Client: Which surface of the target does this antibody Fv cover? The target is a DUF1825 domain-containing protein from Caudoviricetes.

Target sequence: MSDFFKNEMVRGDIQEMAELQQYCMRAMMTFPALSPEKQYEYFDVLMTLIEKQKIFYTRLTLSDDEEAKEMLKSMRDGALLLGAEPGENLLEMFDDLLTKVEKMRAEAQRRMDA

Starting design: VH: QVQLQESGPGLVKPSETLSLTCTVSGFSASSYNVHWVRQAPGKGLEWLGVIYVSGLTLYNTPFTSRLTISVDTSKNQFSLKLSSVTAADTAVYYCARDNYVALDHWGQGTLVTVSS VL: EIVLTQSPDFQSVTPKEKVTITCRASQSVGFYLHWYQQKPDQSPKLLIKHADVLASGIPSRFSGSGSGTDFTLTINSLEAEDAATYYCQQDKDSPWTFGQGTKLEIK

Backbone model:
Amino acid sequence: MSDFFKNEMVRGDIQEMAELQQYCMRAMMTFPALSPEKQYEYFDVLMTLIEKQKIFYTRLTLSDDEEAKEMLKSMRDGALLLGAEPGENLLEMFDDLLTKVEKMRAEAQRRMDA
Amino acid sequence: QVQLQESGPGLVKPSETLSLTCTVSGFSASSYNVHWVRQAPGKGLEWLGVIYVSGLTLYNTPFTSRLTISVDTSKNQFSLKLSSVTAADTAVYYCARDNYVALDHWGQGTLVTVSS
Amino acid sequence: EIVLTQSPDFQSVTPKEKVTITCRASQSVGFYLHWYQQKPDQSPKLLIKHADVLASGIPSRFSGSGSGTDFTLTINSLEAEDAATYYCQQDKDSPWTFGQGTKLEIK
């Protein structure tokens, strides 16, 4: 394990992101059957995940570690699977996703109020 | 390190308002939802309500007319107010952090006794 | 309101035994079912999230299973420190509700 990934804070962030990813995958399978409150929470979790990925991406780009470069490739592939527009800048891809998800969360909140 | 700490008066008179504060550290009050849960002596857990990061609140049905949950993000504090209390409101009151999956950190609880 | 019914209410168990606690929901909660442990005079502690995912720092002797309406918490080799009350909780639909609790004591 490289020095970058030996850091306790880095390992904690990876685990937290993995847990949020597992939740999102399971919840997406049943999304239409979720209540408006649970759909709102789903988008909250998805936004939290994307924000954490965005911060972690910044740490990875500041590292010259080879394992960090491999993870950057995996994060790009993951963003594309989540529906990001293909682009050169992964930060712009994350910001685009956050904008889309924020609108979906606002719609879910309005349905909670209905 | 994530911590939540409840505080407030341990004794409240019937018909008055129970007022509690939950002070949090190790995370920002603006970043996680927080729930209030109570436990009458020798009884089980009863969910009272939640305040979302957005400021939206949901309350358990019996409490909708008496319960107010709020947050002061500048002080990293959540508040609970329960009006018109009776002896049935005697309980240990907990605040708990919602990590969007489950209630992953709980305060130590504070006993509130409603007695004349 | 979704009612969670645990079984048994109380169980006296011998160390090293396998212990099974059930939680039945009055309607489907999908995987939105969590388990908490509460030792005497302590706050609840998260054990299992989303039916079958072990919470951080929880020993591997604990496991959860089920989906929909029927859920199980298993302790494969009971330790003395596992004497506590166990609660299931759903957050599928408001209001969030807890089971009535299952108290485990050591023989």

Consultant: A mostly helical face, where Y23, L34 and V45 lie among charged residues such as R26, E37, K38 and E41. All structures and binding effects here are computed predictions, not measurements. Binder residues carry a VH or VL label, and unlabelled ones are the target's. Numbering runs sequentially along each chain rather than by an antibody scheme.

Client: VL Y32, in CDR-L1, rests against Y23, L34 and K38. Is VL Y32P an upgrade?

Consultant: No, a predicted downgrade from the starting design. No reliable pose emerges. Proline removes the aromatic ring and restricts the backbone, and either could unsettle the loop.

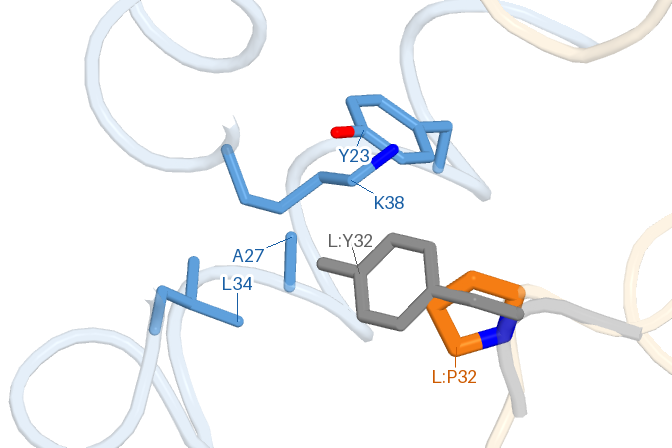
VL Y32P beside Y23, A27, L34 and K38, with the old side chain gray, the new one orange and target residues blue. Each close-up shows one of several predicted models, with close polar atoms joined by dashes; some don't hold up in repeat predictions, and the text doesn't count them.

Client: VH N99, in CDR-H3, has no consistent target contact. What happens to affinity with VH N99L?

Consultant: Predicted affinity rises, making this variant the current lead. Leucine only grazes E16, L20 and T48. A nonpolar side chain may suit the neighborhood of L20, though such light contacts explain little.

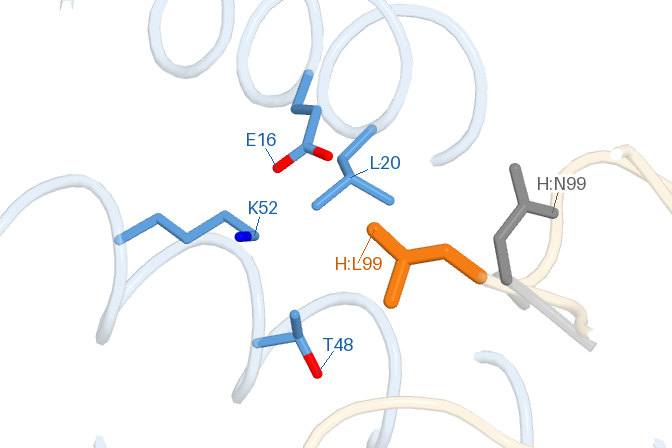
VH N99L with E16, L20, T48 and K52.

Client: VL D52, in CDR-L2, forms a salt bridge with R26. Does binding survive VL D52Y intact?

Consultant: No, it is predicted to weaken sharply, and the binder cannot be placed with confidence. A bulky ring probably fits poorly where a small polar group meets the arginine.

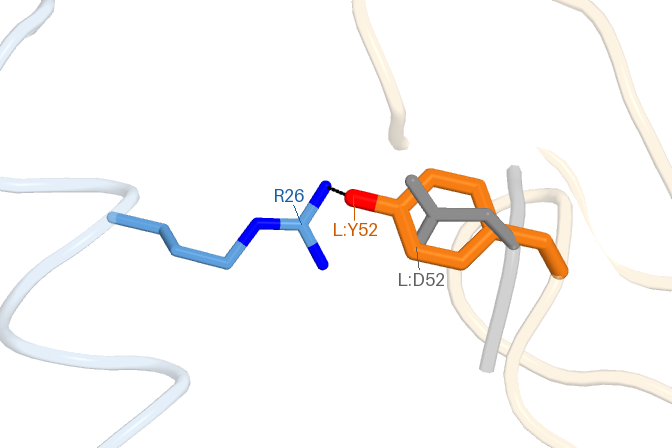
VL D52Y next to R26.

Client: VH V101, in CDR-H3, lacks a stable partner on the target. Evaluate VH V101G: better binder, worse binder, or equivalent?

Consultant: A far better binder, by prediction, and it becomes the current lead. The glycine backbone hydrogen-bonds to E41, and the pose shifts. VH Y52 now meets M112 and VL V53 meets E19, while VH Y52, VH S54 and VH L56 lose contact with Y40. Removing the side chain likely lets the loop approach E41, or bend in a way valine resists.

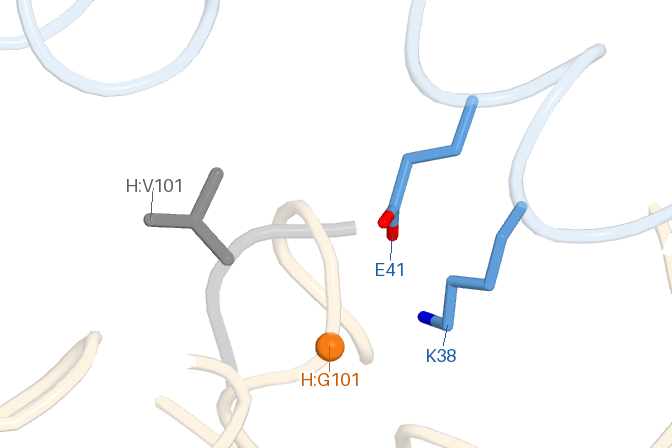
VH V101G near K38 and E41, with the old binder laid onto the new pose.

Client: Given that backbone bond from VH G101 to E41, does VH G101A improve binding, or is it a liability?

Consultant: It's a severe liability in the predictions, with no dependable pose. Even a methyl group seems too much, whether because space is tight or because the loop needs glycine's backbone freedom.

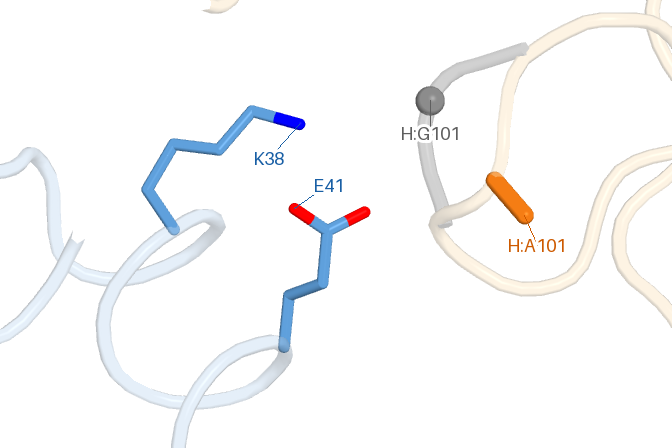
VH G101A laid onto the earlier pose, near K38 and E41.

Client: VL Y32 still lies against Y23, L34 and K38. Is VL Y32F an upgrade?

Consultant: No, it computes as a downgrade. Phenylalanine keeps the same partners and lacks only the hydroxyl, so the contacts don't explain the drop.

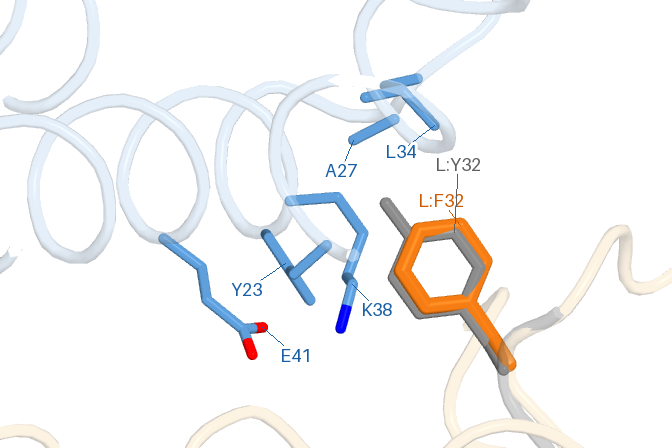
VL Y32F among Y23, A27, L34, K38 and E41.

Client: VH L56, in CDR-H2, just brushes M112 and D113. What happens to affinity when VH L56Y is introduced?

Consultant: Modelled affinity holds steady, and the current lead keeps leucine. Tyrosine sits more fully against M112, but extra contact there apparently adds little.

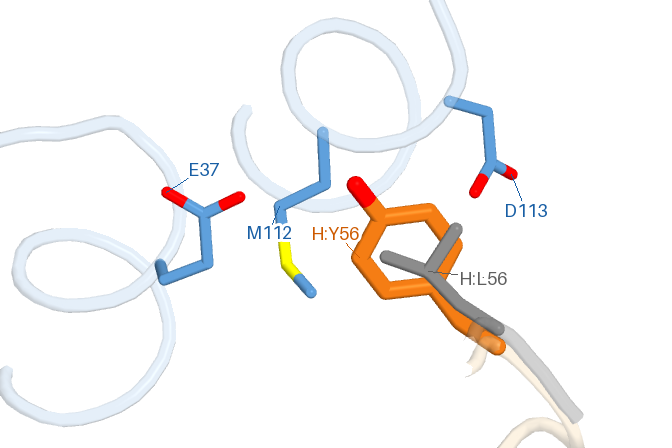
VH L56Y with E37, M112 and D113.

Client: VL F31, in CDR-L1, covers Y23, R26 and A27. Does binding survive VL F31M intact?

Consultant: No, it is expected to weaken. Methionine reaches the same residues, but a flexible chain may match this patch less well than a flat, rigid ring.

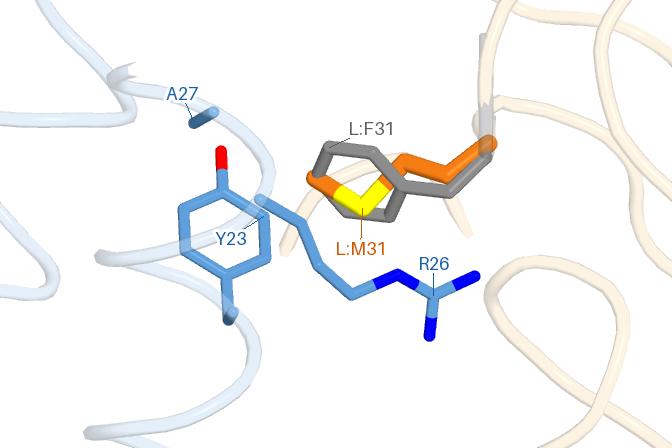
VL F31M beside Y23, R26 and A27.

Client: Evaluate VL F31Q, another replacement of that ring over Y23, R26 and A27: better, worse, or equivalent?

Consultant: A far worse predicted binder than the current lead, with its placement uncertain. Glutamine is roughly methionine's size but polar, which suggests that this patch needs a nonpolar partner as well as a good shape.

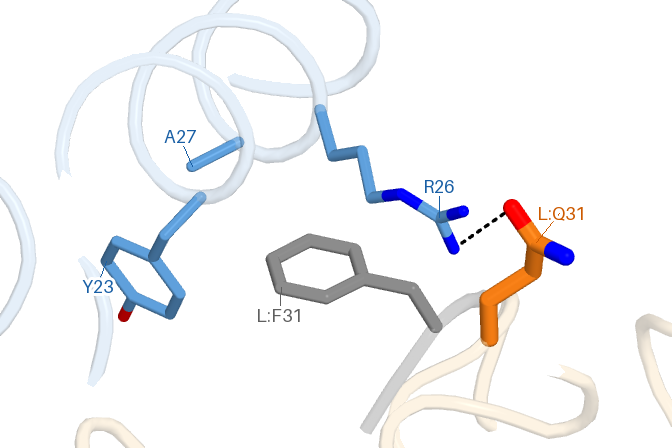
VL F31Q with Y23, R26 and A27.

Client: VH Y100, in CDR-H3, presses against L20, E41 and V45 and hydrogen-bonds to T48. Does VH Y100W improve binding, or is it a liability?

Consultant: Neither; it's predicted to be neutral, so tyrosine stays. Tryptophan contacts L20, E41, V45 and T48 and hydrogen-bonds to D44. Elsewhere, VH D98 no longer sits close to the similarly negative E41, but the framework residue VL K49 loses its salt bridge to E19. These gains and losses may cancel.

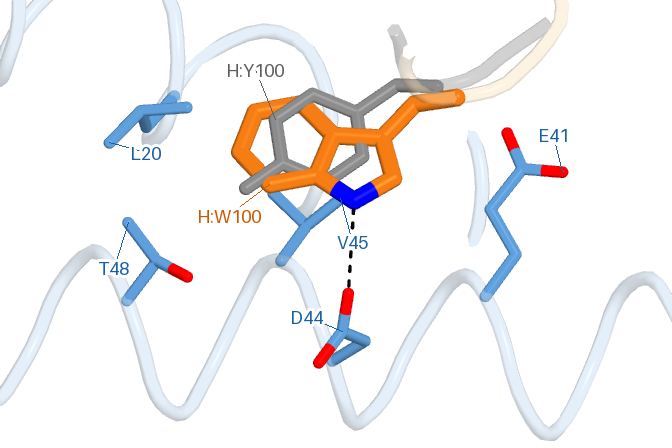
VH Y100W among L20, E41, D44, V45 and T48.

Client: VL H50, in CDR-L2, leans on Y23 and shares a backbone hydrogen bond with R26. Is VL H50D an upgrade?

Consultant: No, a predicted downgrade. Both contacts persist, leaving the cause unclear. A carboxylate is costly to take out of water and may be a poorer neighbor for Y23 than histidine's ring.

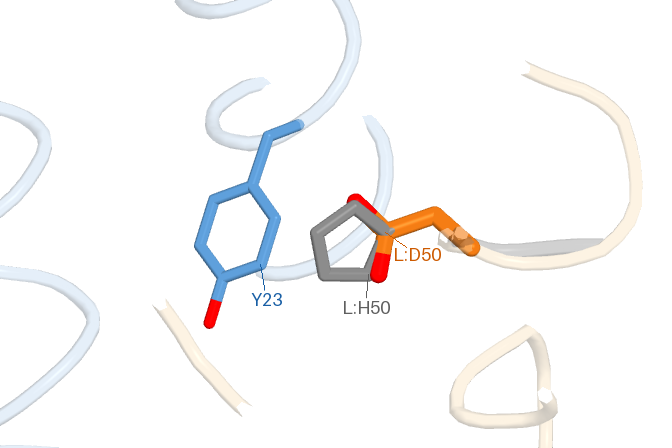
VL H50D next to Y23.

Client: VH Y52, in CDR-H2, lies against E37 and M112. What happens to affinity with VH Y52A?

Consultant: Computed affinity falls steeply, and no trustworthy pose remains. Alanine is presumably too short to span the surface that the ring covers.

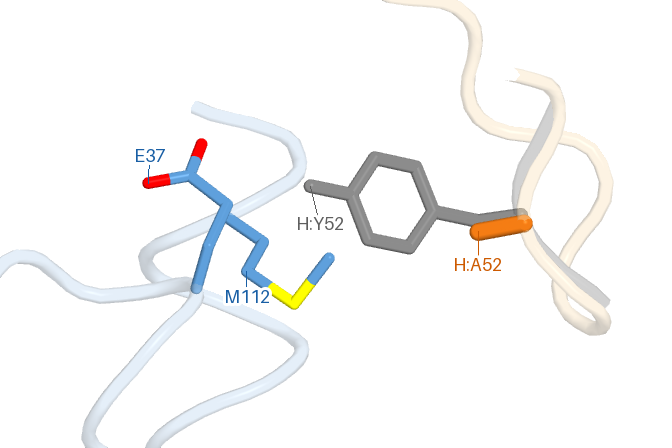
VH Y52A laid onto the earlier pose, near E37 and M112.

Client: Back to VH Y100, with its ring on L20, E41 and V45 and its hydrogen bond to T48. Does binding survive VH Y100L intact?

Consultant: No, predicted binding weakens greatly. Leucine touches L20, Y23 and V45 but gives up E41 and T48. The bond from VH G101 to E41 also goes, as do the contacts of VH Y52 with M112 and VL V53 with E19. Since tryptophan is tolerated, a large ring able to hydrogen-bond probably helps seat the wider interface.

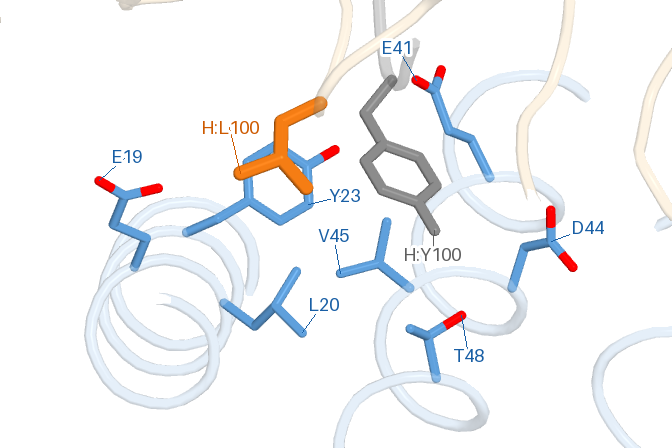
VH Y100L with E19, L20, Y23, E41, D44, V45 and T48.

Client: VH L58, in CDR-H2, only skims E37. How does VH L58K rate: better binder, worse binder, or equivalent?

Consultant: A better binder as modelled, and now the current lead. Lysine lies along E37 and forms a salt bridge with it, likely helping because it offers the acid a charge partner where leucine cannot.

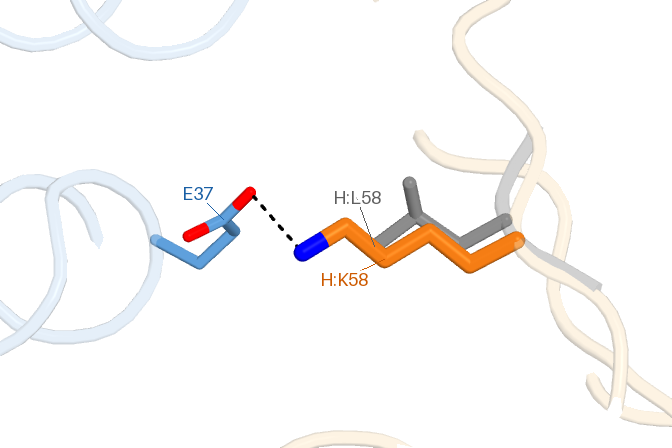
VH L58K beside E37.

Client: VH G101 still bonds to E41 through its backbone. Does VH G101P improve binding, or is it a liability?

Consultant: It's a major predicted liability. Proline makes no lasting target contact, and VH Y100 loses its hydrogen bond to T48, although VH D98 is no longer close to E41. Proline has no backbone NH to donate and, like valine and alanine, adds bulk and limits bending, which probably disrupts the loop's fit.

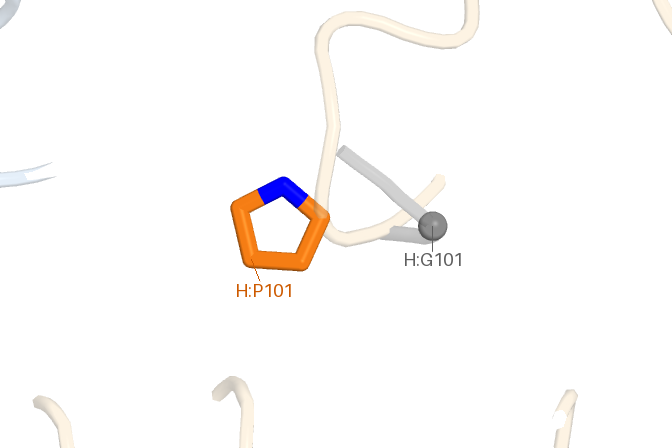
VH G101P, with the old binder laid onto the new pose and no target residue near enough to draw.

Client: Returning to VL D52 and its salt bridge with R26, is VL D52N an upgrade?

Consultant: No, more of a sidegrade in the predictions, so aspartate stays. Asparagine hydrogen-bonds to Q22 and R26. Set beside the tyrosine variant, this suggests that compact size and polarity matter more here than charge.

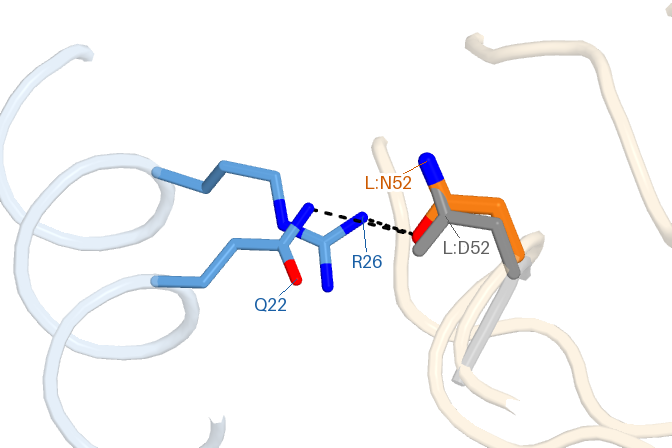
VL D52N with Q22 and R26.

Client: VL Y32 contacts Y23, L34 and K38 in this lead too. What happens to affinity when VL Y32F is introduced now?

Consultant: Predicted affinity holds steady, and tyrosine is kept. Phenylalanine again has the same partners. This replacement fares worse before VH L58K is present, and the contacts don't say why, so the hydroxyl's value is uncertain.

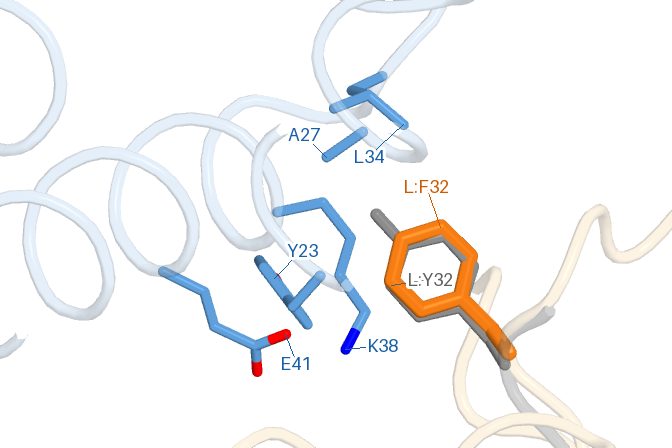
VL Y32F alongside Y23, A27, L34, K38 and E41.

Client: Which design comes out best overall?

Consultant: The one carrying VH N99L + VH V101G + VH L58K. It is predicted to bind far better than the start, and its interface is modelled with confidence.

Final design: VH: QVQLQESGPGLVKPSETLSLTCTVSGFSASSYNVHWVRQAPGKGLEWLGVIYVSGLTKYNTPFTSRLTISVDTSKNQFSLKLSSVTAADTAVYYCARDLYGALDHWGQGTLVTVSS VL: EIVLTQSPDFQSVTPKEKVTITCRASQSVGFYLHWYQQKPDQSPKLLIKHADVLASGIPSRFSGSGSGTDFTLTINSLEAEDAATYYCQQDKDSPWTFGQGTKLEIK

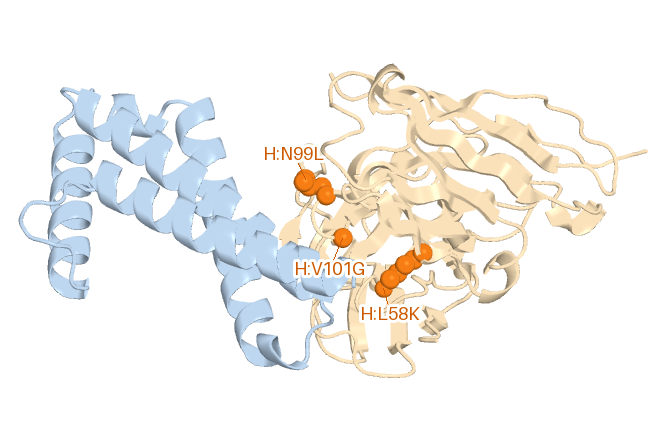
The whole final complex, with the target pale blue, the binder pale orange and side chains that differ from the start as orange spheres.

Client: So what does this target want from a binder?

Consultant: In CDR-H3, the predictions favor glycine at VH 101, with its backbone bonded to E41, and tyrosine or tryptophan at VH 100, over L20 and V45. Leucine is preferred to asparagine at VH 99.

They also favor rings elsewhere: VH Y52 against E37 and M112, and VL F31, VL Y32 and VL H50 around Y23. Tyrosine is the safer choice at VL 32, though phenylalanine matches it in one setting. Among the target's charges, E37 suits lysine at VH 58, and R26 suits a small polar residue, aspartate or asparagine, at VL 52. VH 56 accepts leucine or tyrosine.

The predictions argue against adding a side chain at VH 101, putting a bulky ring at VL 52, or trading the interface's rings for nonaromatic side chains, even hydrophobic ones.